A phenylalanine on a loop, with an arginine two positions along, is the most distinctive residue of this site. It belongs to the target, an HDOD domain-containing signal-transduction protein from Campylobacter, and the binder is a helical miniprotein of 71 residues. All structures and binding outcomes here are computed, and none comes from an assay.

Target sequence: MNEAIYKSIKSLPPLDETIIKIQQICSSDDSDIAELISVIHQDPMLTANILRSANSPLYGFSREIADINRAVALFGMATIRGFALAGTIKKSFKIDLTPYGISGTKFMDLAIMQNALAFNWCSKINRELLNIISPASFMMDIGKIIIAKELIDSKKSDNFRSKMQNISTPDELCQLEMDIVGISSQMVTAQIFKNWNLEPEIADVIKYSLNPTDAPEVLRKHCAILNIISNSINVFDTLSQSQIDNSQELLKLYNLDAKLYLNAIDKVKN

Starting binder: ITKEDYDYIREVLDDPDFDMSDENYKRLKDLSDRVWDLVADDPEQFSLDDLVLFAEFNKKANKLLYKYESQ

Folding the sequences together gives this model.
Amino acid sequence: MNEAIYKSIKSLPPLDETIIKIQQICSSDDSDIAELISVIHQDPMLTANILRSANSPLYGFSREIADINRAVALFGMATIRGFALAGTIKKSFKIDLTPYGISGTKFMDLAIMQNALAFNWCSKINRELLNIISPASFMMDIGKIIIAKELIDSKKSDNFRSKMQNISTPDELCQLEMDIVGISSQMVTAQIFKNWNLEPEIADVIKYSLNPTDAPEVLRKHCAILNIISNSINVFDTLSQSQIDNSQELLKLYNLDAKLYLNAIDKVKN
Amino acid sequence: ITKEDYDYIREVLDDPDFDMSDENYKRLKDLSDRVWDLVADDPEQFSLDDLVLFAEFNKKANKLLYKYESQ
């Protein structure tokens, strides 16, 4: 729909060889944990970035995670891949989120906080959910970077930022994006995933995260979880009482256990 | 983690057609949770070989448990 946004997506650089290799390993049913560890070890910068993220106090581990072996044992392949993929954002994009009213540093901090909630919560539901939810929770907002660039280039940034002040939820923000640029950030993120040949299931969960009942049946639980994460932690606020209250209404709507969610919130807030 | 637990972990990993009876579901879930909790509490108590074994076990266990729970 927005031709300039689709051109910006198509002009993105390819993912690094190491990130592509990690995807191949993690996508294979025959994948080997030792092979994943070996690939990460061969890239010292990636190793350092993964360990820095894994040691965030938001995850609630009592001890420092000193190496990738321990990180993989604690987080699993999917979340380690999520850390690796999130680490490419600064390389892949010139981040200017002025239209959204947040800094690039804040944007990256939100991605870690969203994943920390996903990890602490889904680990108590069923850790297999993290195969989709971990990479999704890290990456779900990257479409905002592309939309922000278009808003700046078309001189709509100030108007968008002004209207941001009158809204407070992901649904309202999606509508504002649709009104001004004709495409939501969720859809832009899904198109970026397609451009990078990333998993269609992850792209679909992000695409349908604000409307889980529109998703394929097998993905509706993932979409509902991602919806709640995005309502709990977003560009407007992080774990405010109103966000938690709204998320509890969504938990009731989707028949999800509020106790597990609230326990995960406590670990992230510590 | 007992010797019997290690034997079960290897049984699960070595059997490509591991059968998810109600009994195996309960045992697998209990062991998977206990292994994760022990590693999360103090990963230094385990060798690097054990950590890789537990990661492989949890990967397979998570898939089996999810499939069973989704029926």

Each design makes its changes to the running best, initially the starting binder, and is compared with it.

## Design 1

How would A40→L + Y66→K change the binder's engagement with the target? Predicted engagement weakens sharply. On the binder's third helix, Y66 lies against target N126, E128 and L129, whereas lysine offers only a salt bridge to E128. On the second helix, position 40 moves from target F61 to F119 as the pose shifts. Either change could be responsible.

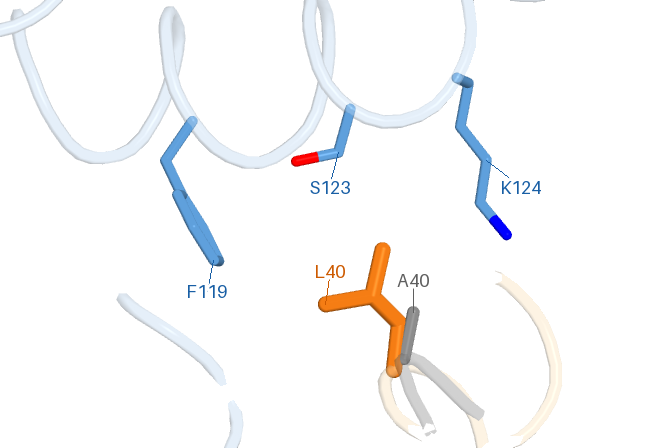
A40→L near target F119, S123 and K124, with the old binder overlaid on the new pose (old side chain gray, new orange, target residues blue). These views use one predicted model apiece and draw its polar contacts as dashes; some don't hold up in repeat predictions, and the text doesn't count them.

## Design 2

Is S32→D + E69→Q a good idea or a bad idea for binding? A bad idea, as predicted binding drops. Binder position 69 keeps its hydrogen bond to target N126. Position 32, however, loses its bond to target R127, and neighboring binder D33 loses its salt bridge there. An added negative charge does not guarantee a partner for a nearby arginine.

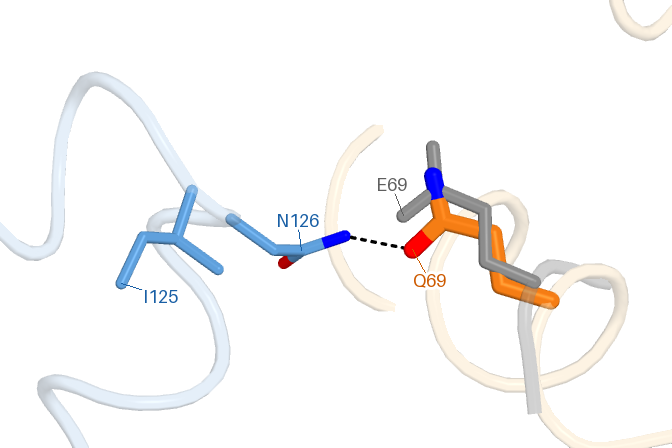
E69→Q with target I125 and N126.

## Design 3

Would V39→S + Y66→N be a step backward? Yes, a large one: the model cannot place the binder reliably. Binder V39 had rested on target L74, and Y66 on N126, E128 and L129. Small polar replacements probably leave both patches poorly covered.

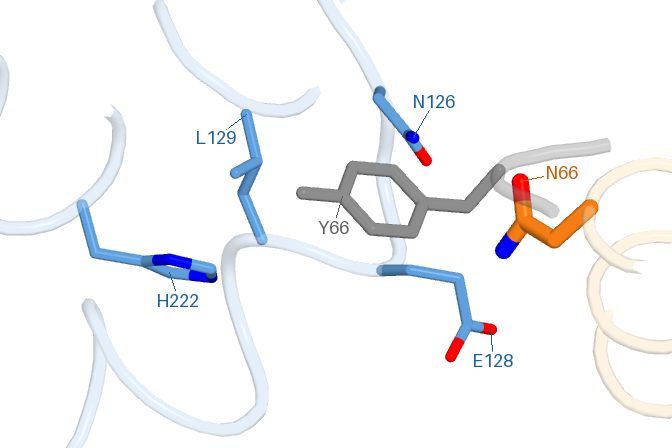
Y66→N with target N126, E128, L129 and H222.

## Design 4

Does E44→R + L48→T disrupt the binder's association with the target? No, predicted association is essentially unaffected. Binder loop position 44 gives up a salt bridge with target R70 and lies against target R63, despite their like charges. Threonine at 48 still meets target N69. The salt bridge seems dispensable.

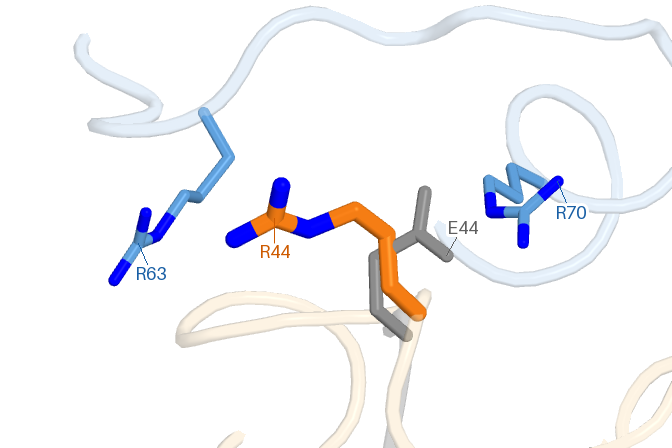
E44→R with target R63 and R70.

## Design 5

Would L65→I + Y66→F make the binder better? Probably not; predicted binding looks unchanged. Binder position 65 only grazes target N126 either way, and phenylalanine keeps tyrosine's contacts with target N126, E128 and L129. This suggests that the ring matters more than its hydroxyl.

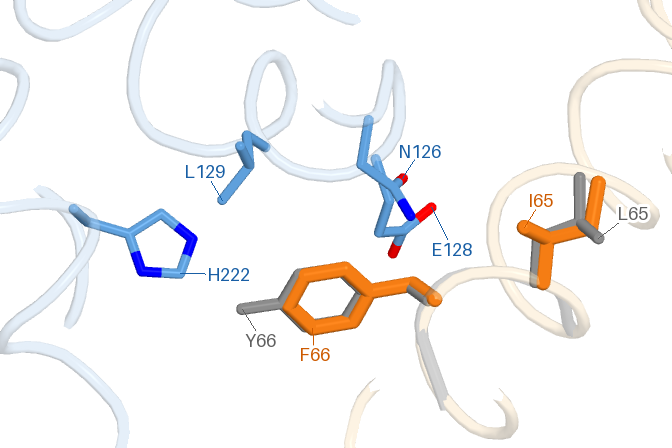
Y66→F + L65→I with target N126, E128, L129 and H222.

## Design 6

How would D33→W + E44→W affect engagement? It weakens in the prediction. Binder W33 settles against target S123 and K124, and W44 against F61, R63 and R70. Both original salt bridges go, to target R127 and R70, as does one between binder D42 and target R63. The added bulk apparently fails to compensate.

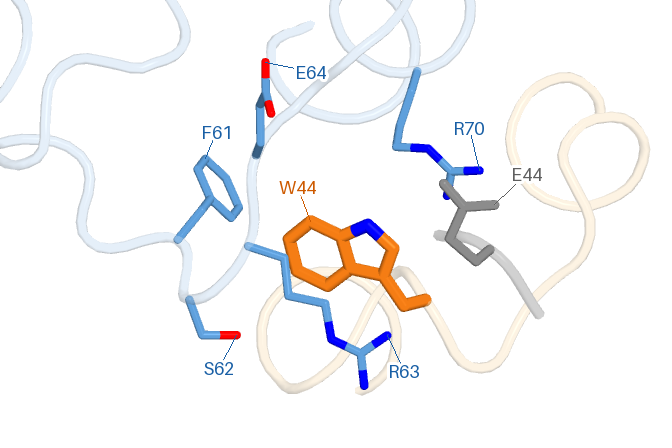
E44→W with target F61, S62, R63, E64 and R70.

## Design 7

Is K59→R + Y66→K good or bad for binding? Very bad, by prediction, and no dependable pose emerges. Binder K59 had hydrogen-bonded to target S31 and leaned on M77. Arginine preserves its charge, so suspicion falls on the loss of the ring at 66, though neither change is tested alone.

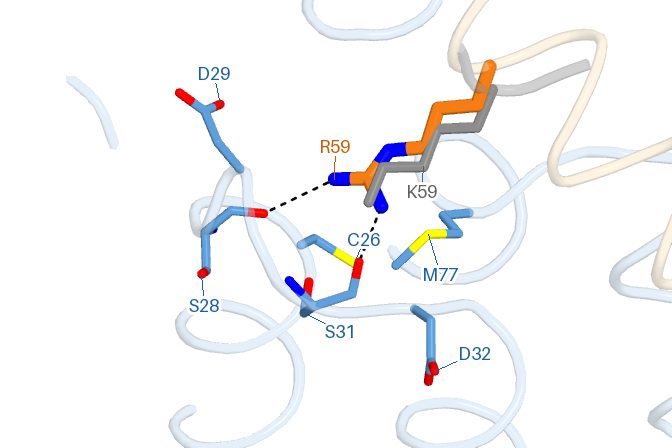
K59→R with target C26, S28, D29, S31, D32 and M77.

## Design 8

Would A55→W + Y66→R set the binder back? Yes, predicted binding worsens greatly, and the binder's placement is uncertain. Binder A55 sits against target I33, where tryptophan may not fit. Arginine also removes the aromatic ring that covers target N126, E128 and L129.

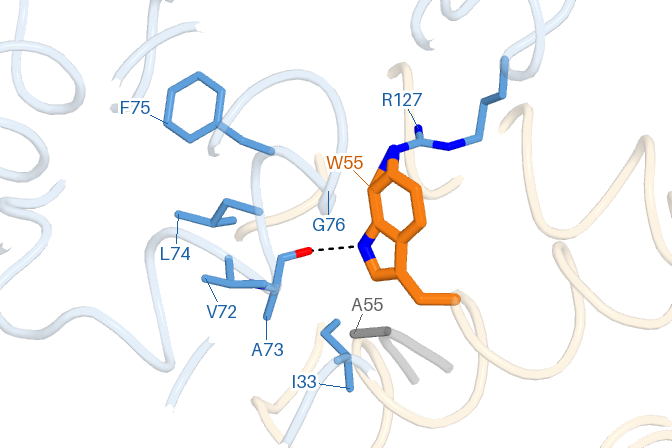
A55→W with target I33, V72, A73, L74, F75, G76 and R127.

## Design 9

Does L51→I + E56→Y disrupt association? No, predicted association is strongly promoted, and this becomes the running best. Both changes lie on the binder's third helix. E56 had placed a negative charge beside target D32. Tyrosine instead hydrogen-bonds to D32 and the backbone of target A34, while still resting on I33. Position 51 moves from target A73 to N69 and R70. Relief of charge repulsion is a plausible explanation, but isoleucine may contribute too.

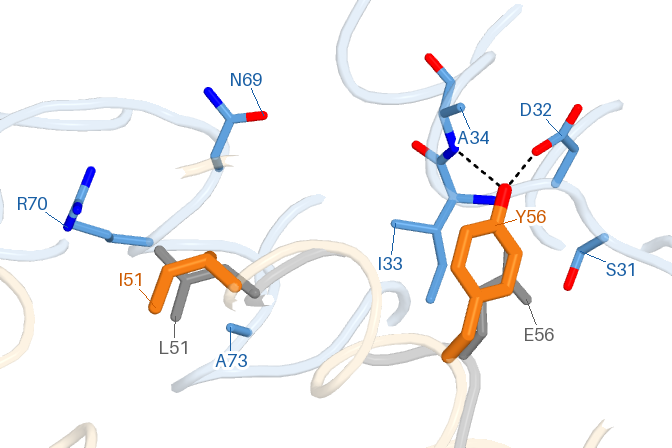
E56→Y + L51→I with target S31, D32, I33, A34, N69, R70 and A73.

## Design 10

Would W36→Y + I51→L improve the binder? Probably not; the prediction looks worse. Binder W36 touches target F61, L74, F119 and R127 and hydrogen-bonds to the L74 backbone. Tyrosine keeps only the R127 contact, perhaps because its hydroxyl cannot stand in for the ring NH. Restoring leucine at 51 also trades target N69 for A73.

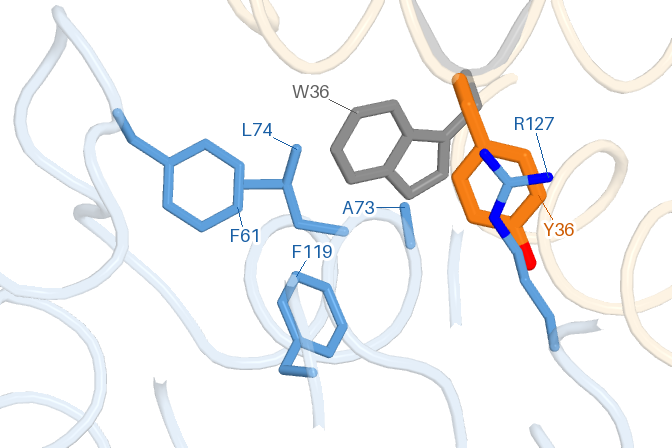
W36→Y with target F61, A73, L74, F119 and R127.

## Design 11

What would P43→D + L48→P do to engagement? They leave it about the same in the model. In the binder's loop, P43 contacts target R63 and R70, while aspartate forms a salt bridge with R63. Binder D42 takes over from E44 in pairing with target R70, and proline at 48 nearly loses touch with target N69. Gains and losses appear to balance.

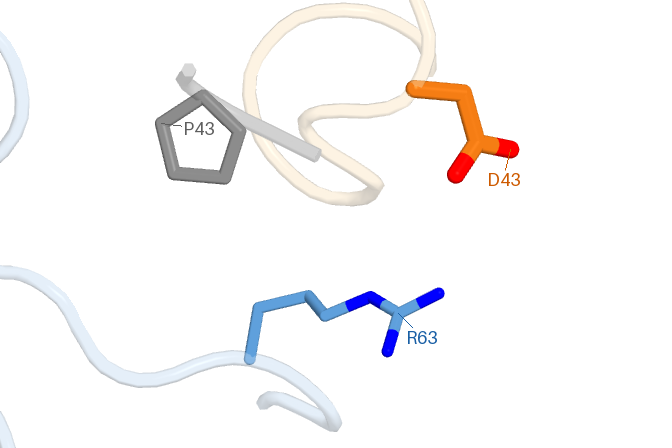
P43→D with target R63, the old binder overlaid on the new pose.

## Design 12

Is P43→L + L48→F a good idea? No, predicted binding drops steeply. Binder L43 still touches target R70 but loses proline's backbone hydrogen bond to it and the contact with R63. F48 stays on target N69. Farther off, binder W36 leaves target F61 and L74, suggesting that the bulkier pair unsettles the second helix.

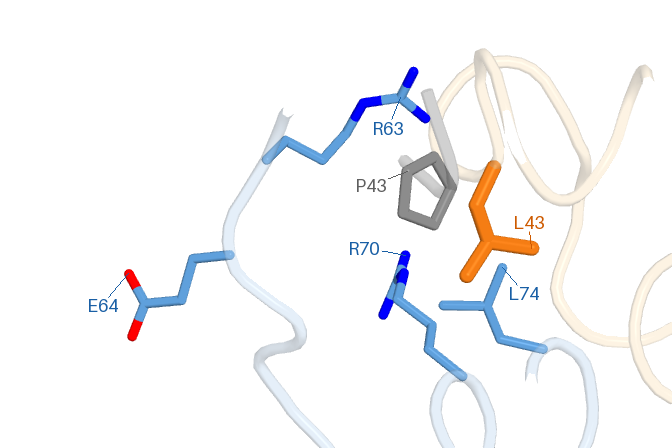
P43→L with target R63, E64, R70 and L74.

## Design 13

Would W36→H + L48→Q be a step backward? No, it is a predicted step forward and the new running best. Binder H36 gives up target F119 but retains F61, L74, R127 and the hydrogen bond to the L74 backbone, plausibly through its own ring NH. Q48 turns a simple contact with target N69 into a hydrogen bond. The backbones of binder V39 and A40 also pick up bonds to target R70. Either change, or both, may account for the gain.

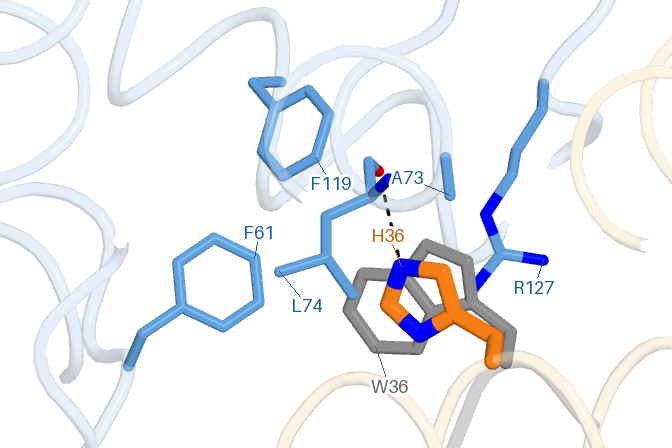
W36→H with target F61, A73, L74, F119 and R127.

## Design 14

Does Y56→I + L65→H disrupt association? Yes, in the prediction it does. Binder I56 still meets target I33, but its hydrocarbon side chain cannot replace tyrosine's hydrogen bonds to D32 and A34. Position 65 remains at the fringe of target N126, making 56 the likelier cause.

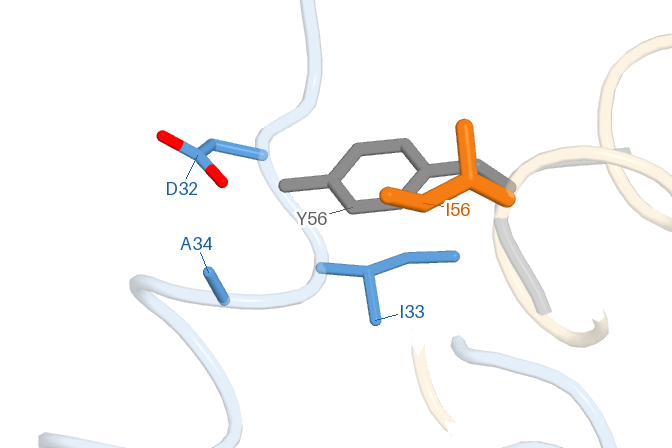
Y56→I with target D32, I33 and A34.

## Design 15

Would D42→E + N58→F make the binder better? Probably, yes: predicted binding improves, and both changes join the running best. On the binder's third helix, N58 hardly reaches target A73, whereas phenylalanine rests against it. Loop position 42 only brushes target R63 before and after. The new nonpolar contact is the likelier source of the gain, although it is not isolated.

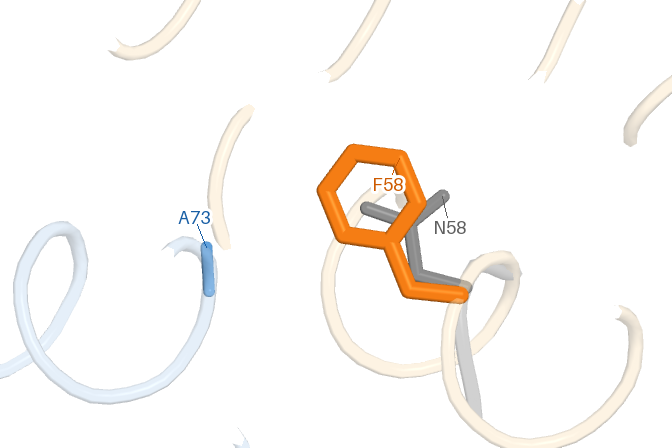
N58→F with target A73.

## Design 16

How would Q48→L + Y56→K alter engagement? Modelled engagement weakens. Binder L48 touches target N69 but loses glutamine's hydrogen bond. K56 keeps only the contact with target I33 and forms no salt bridge with D32, despite the opposite charge. Both changes give up hydrogen bonds, which may explain the decline.

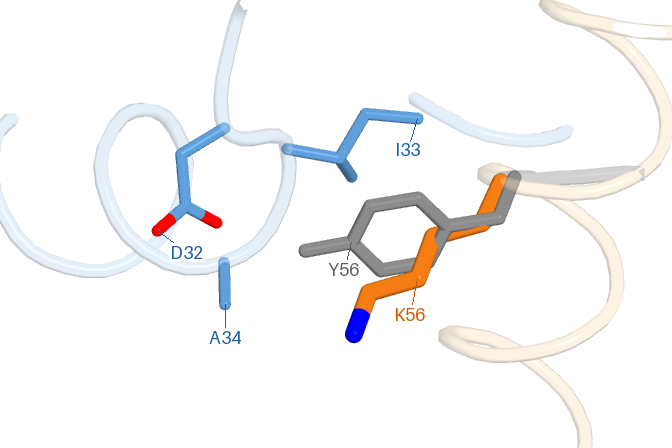
Y56→K with target D32, I33 and A34.

## Design 17

Is D41→E + K63→R good or bad for binding? Neither, really; predicted binding holds steady, and the running best stays. Binder E41 adds a hydrogen bond to target S62 and keeps its backbone bond to target R63. Arginine at binder position 63 meets target E128 just as lysine did. Backbone bonds need no particular side chain, which may explain the tolerance.

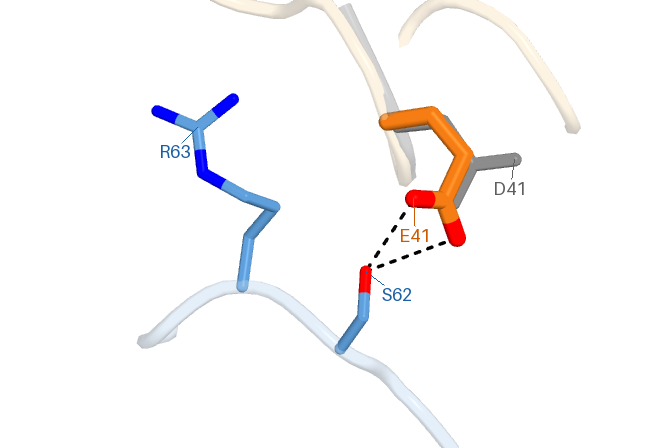
D41→E with target S62 and R63.

## What the target wants

The best overall is design 15, which carries W36→H + D42→E + L48→Q + L51→I + E56→Y + N58→F. It has a confidently modelled interface and is predicted to bind far better than the starting binder.

Final binder: ITKEDYDYIREVLDDPDFDMSDENYKRLKDLSDRVHDLVADEPEQFSQDDIVLFAYFFKKANKLLYKYESQ

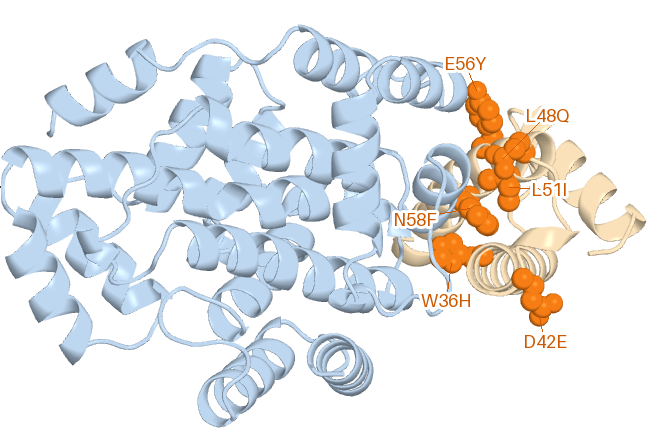
The whole final complex, with the target pale blue, the binder pale orange and side chains that differ from the start as orange spheres.

Because the changes come in pairs, preferences at single positions are inferences. On the binder's third helix, the predictions favor an aromatic ring at 66, tyrosine or phenylalanine, over target N126, E128 and L129. At 56 they favor tyrosine, which both covers target I33 and hydrogen-bonds to D32 and A34. Phenylalanine at 58 suits target A73, while glutamine at 48 and isoleucine at 51 suit the patch around target N69 and R70. Binder A55 and K59 complete the contact with target I33 and are best kept.

On the second helix, the predictions favor a ring with an NH donor at 36, such as histidine, bonding to the backbone of target L74. They also favor keeping V39 and A40 against L74, and D33 paired with target R127. The loop tolerates some rearrangement of charge.

The predictions argue most consistently against losing the ring at 66. They also disfavor glutamate, isoleucine or lysine at 56, tyrosine at 36, and the bulky pairs tried at 33 and 44 or at 43 and 48.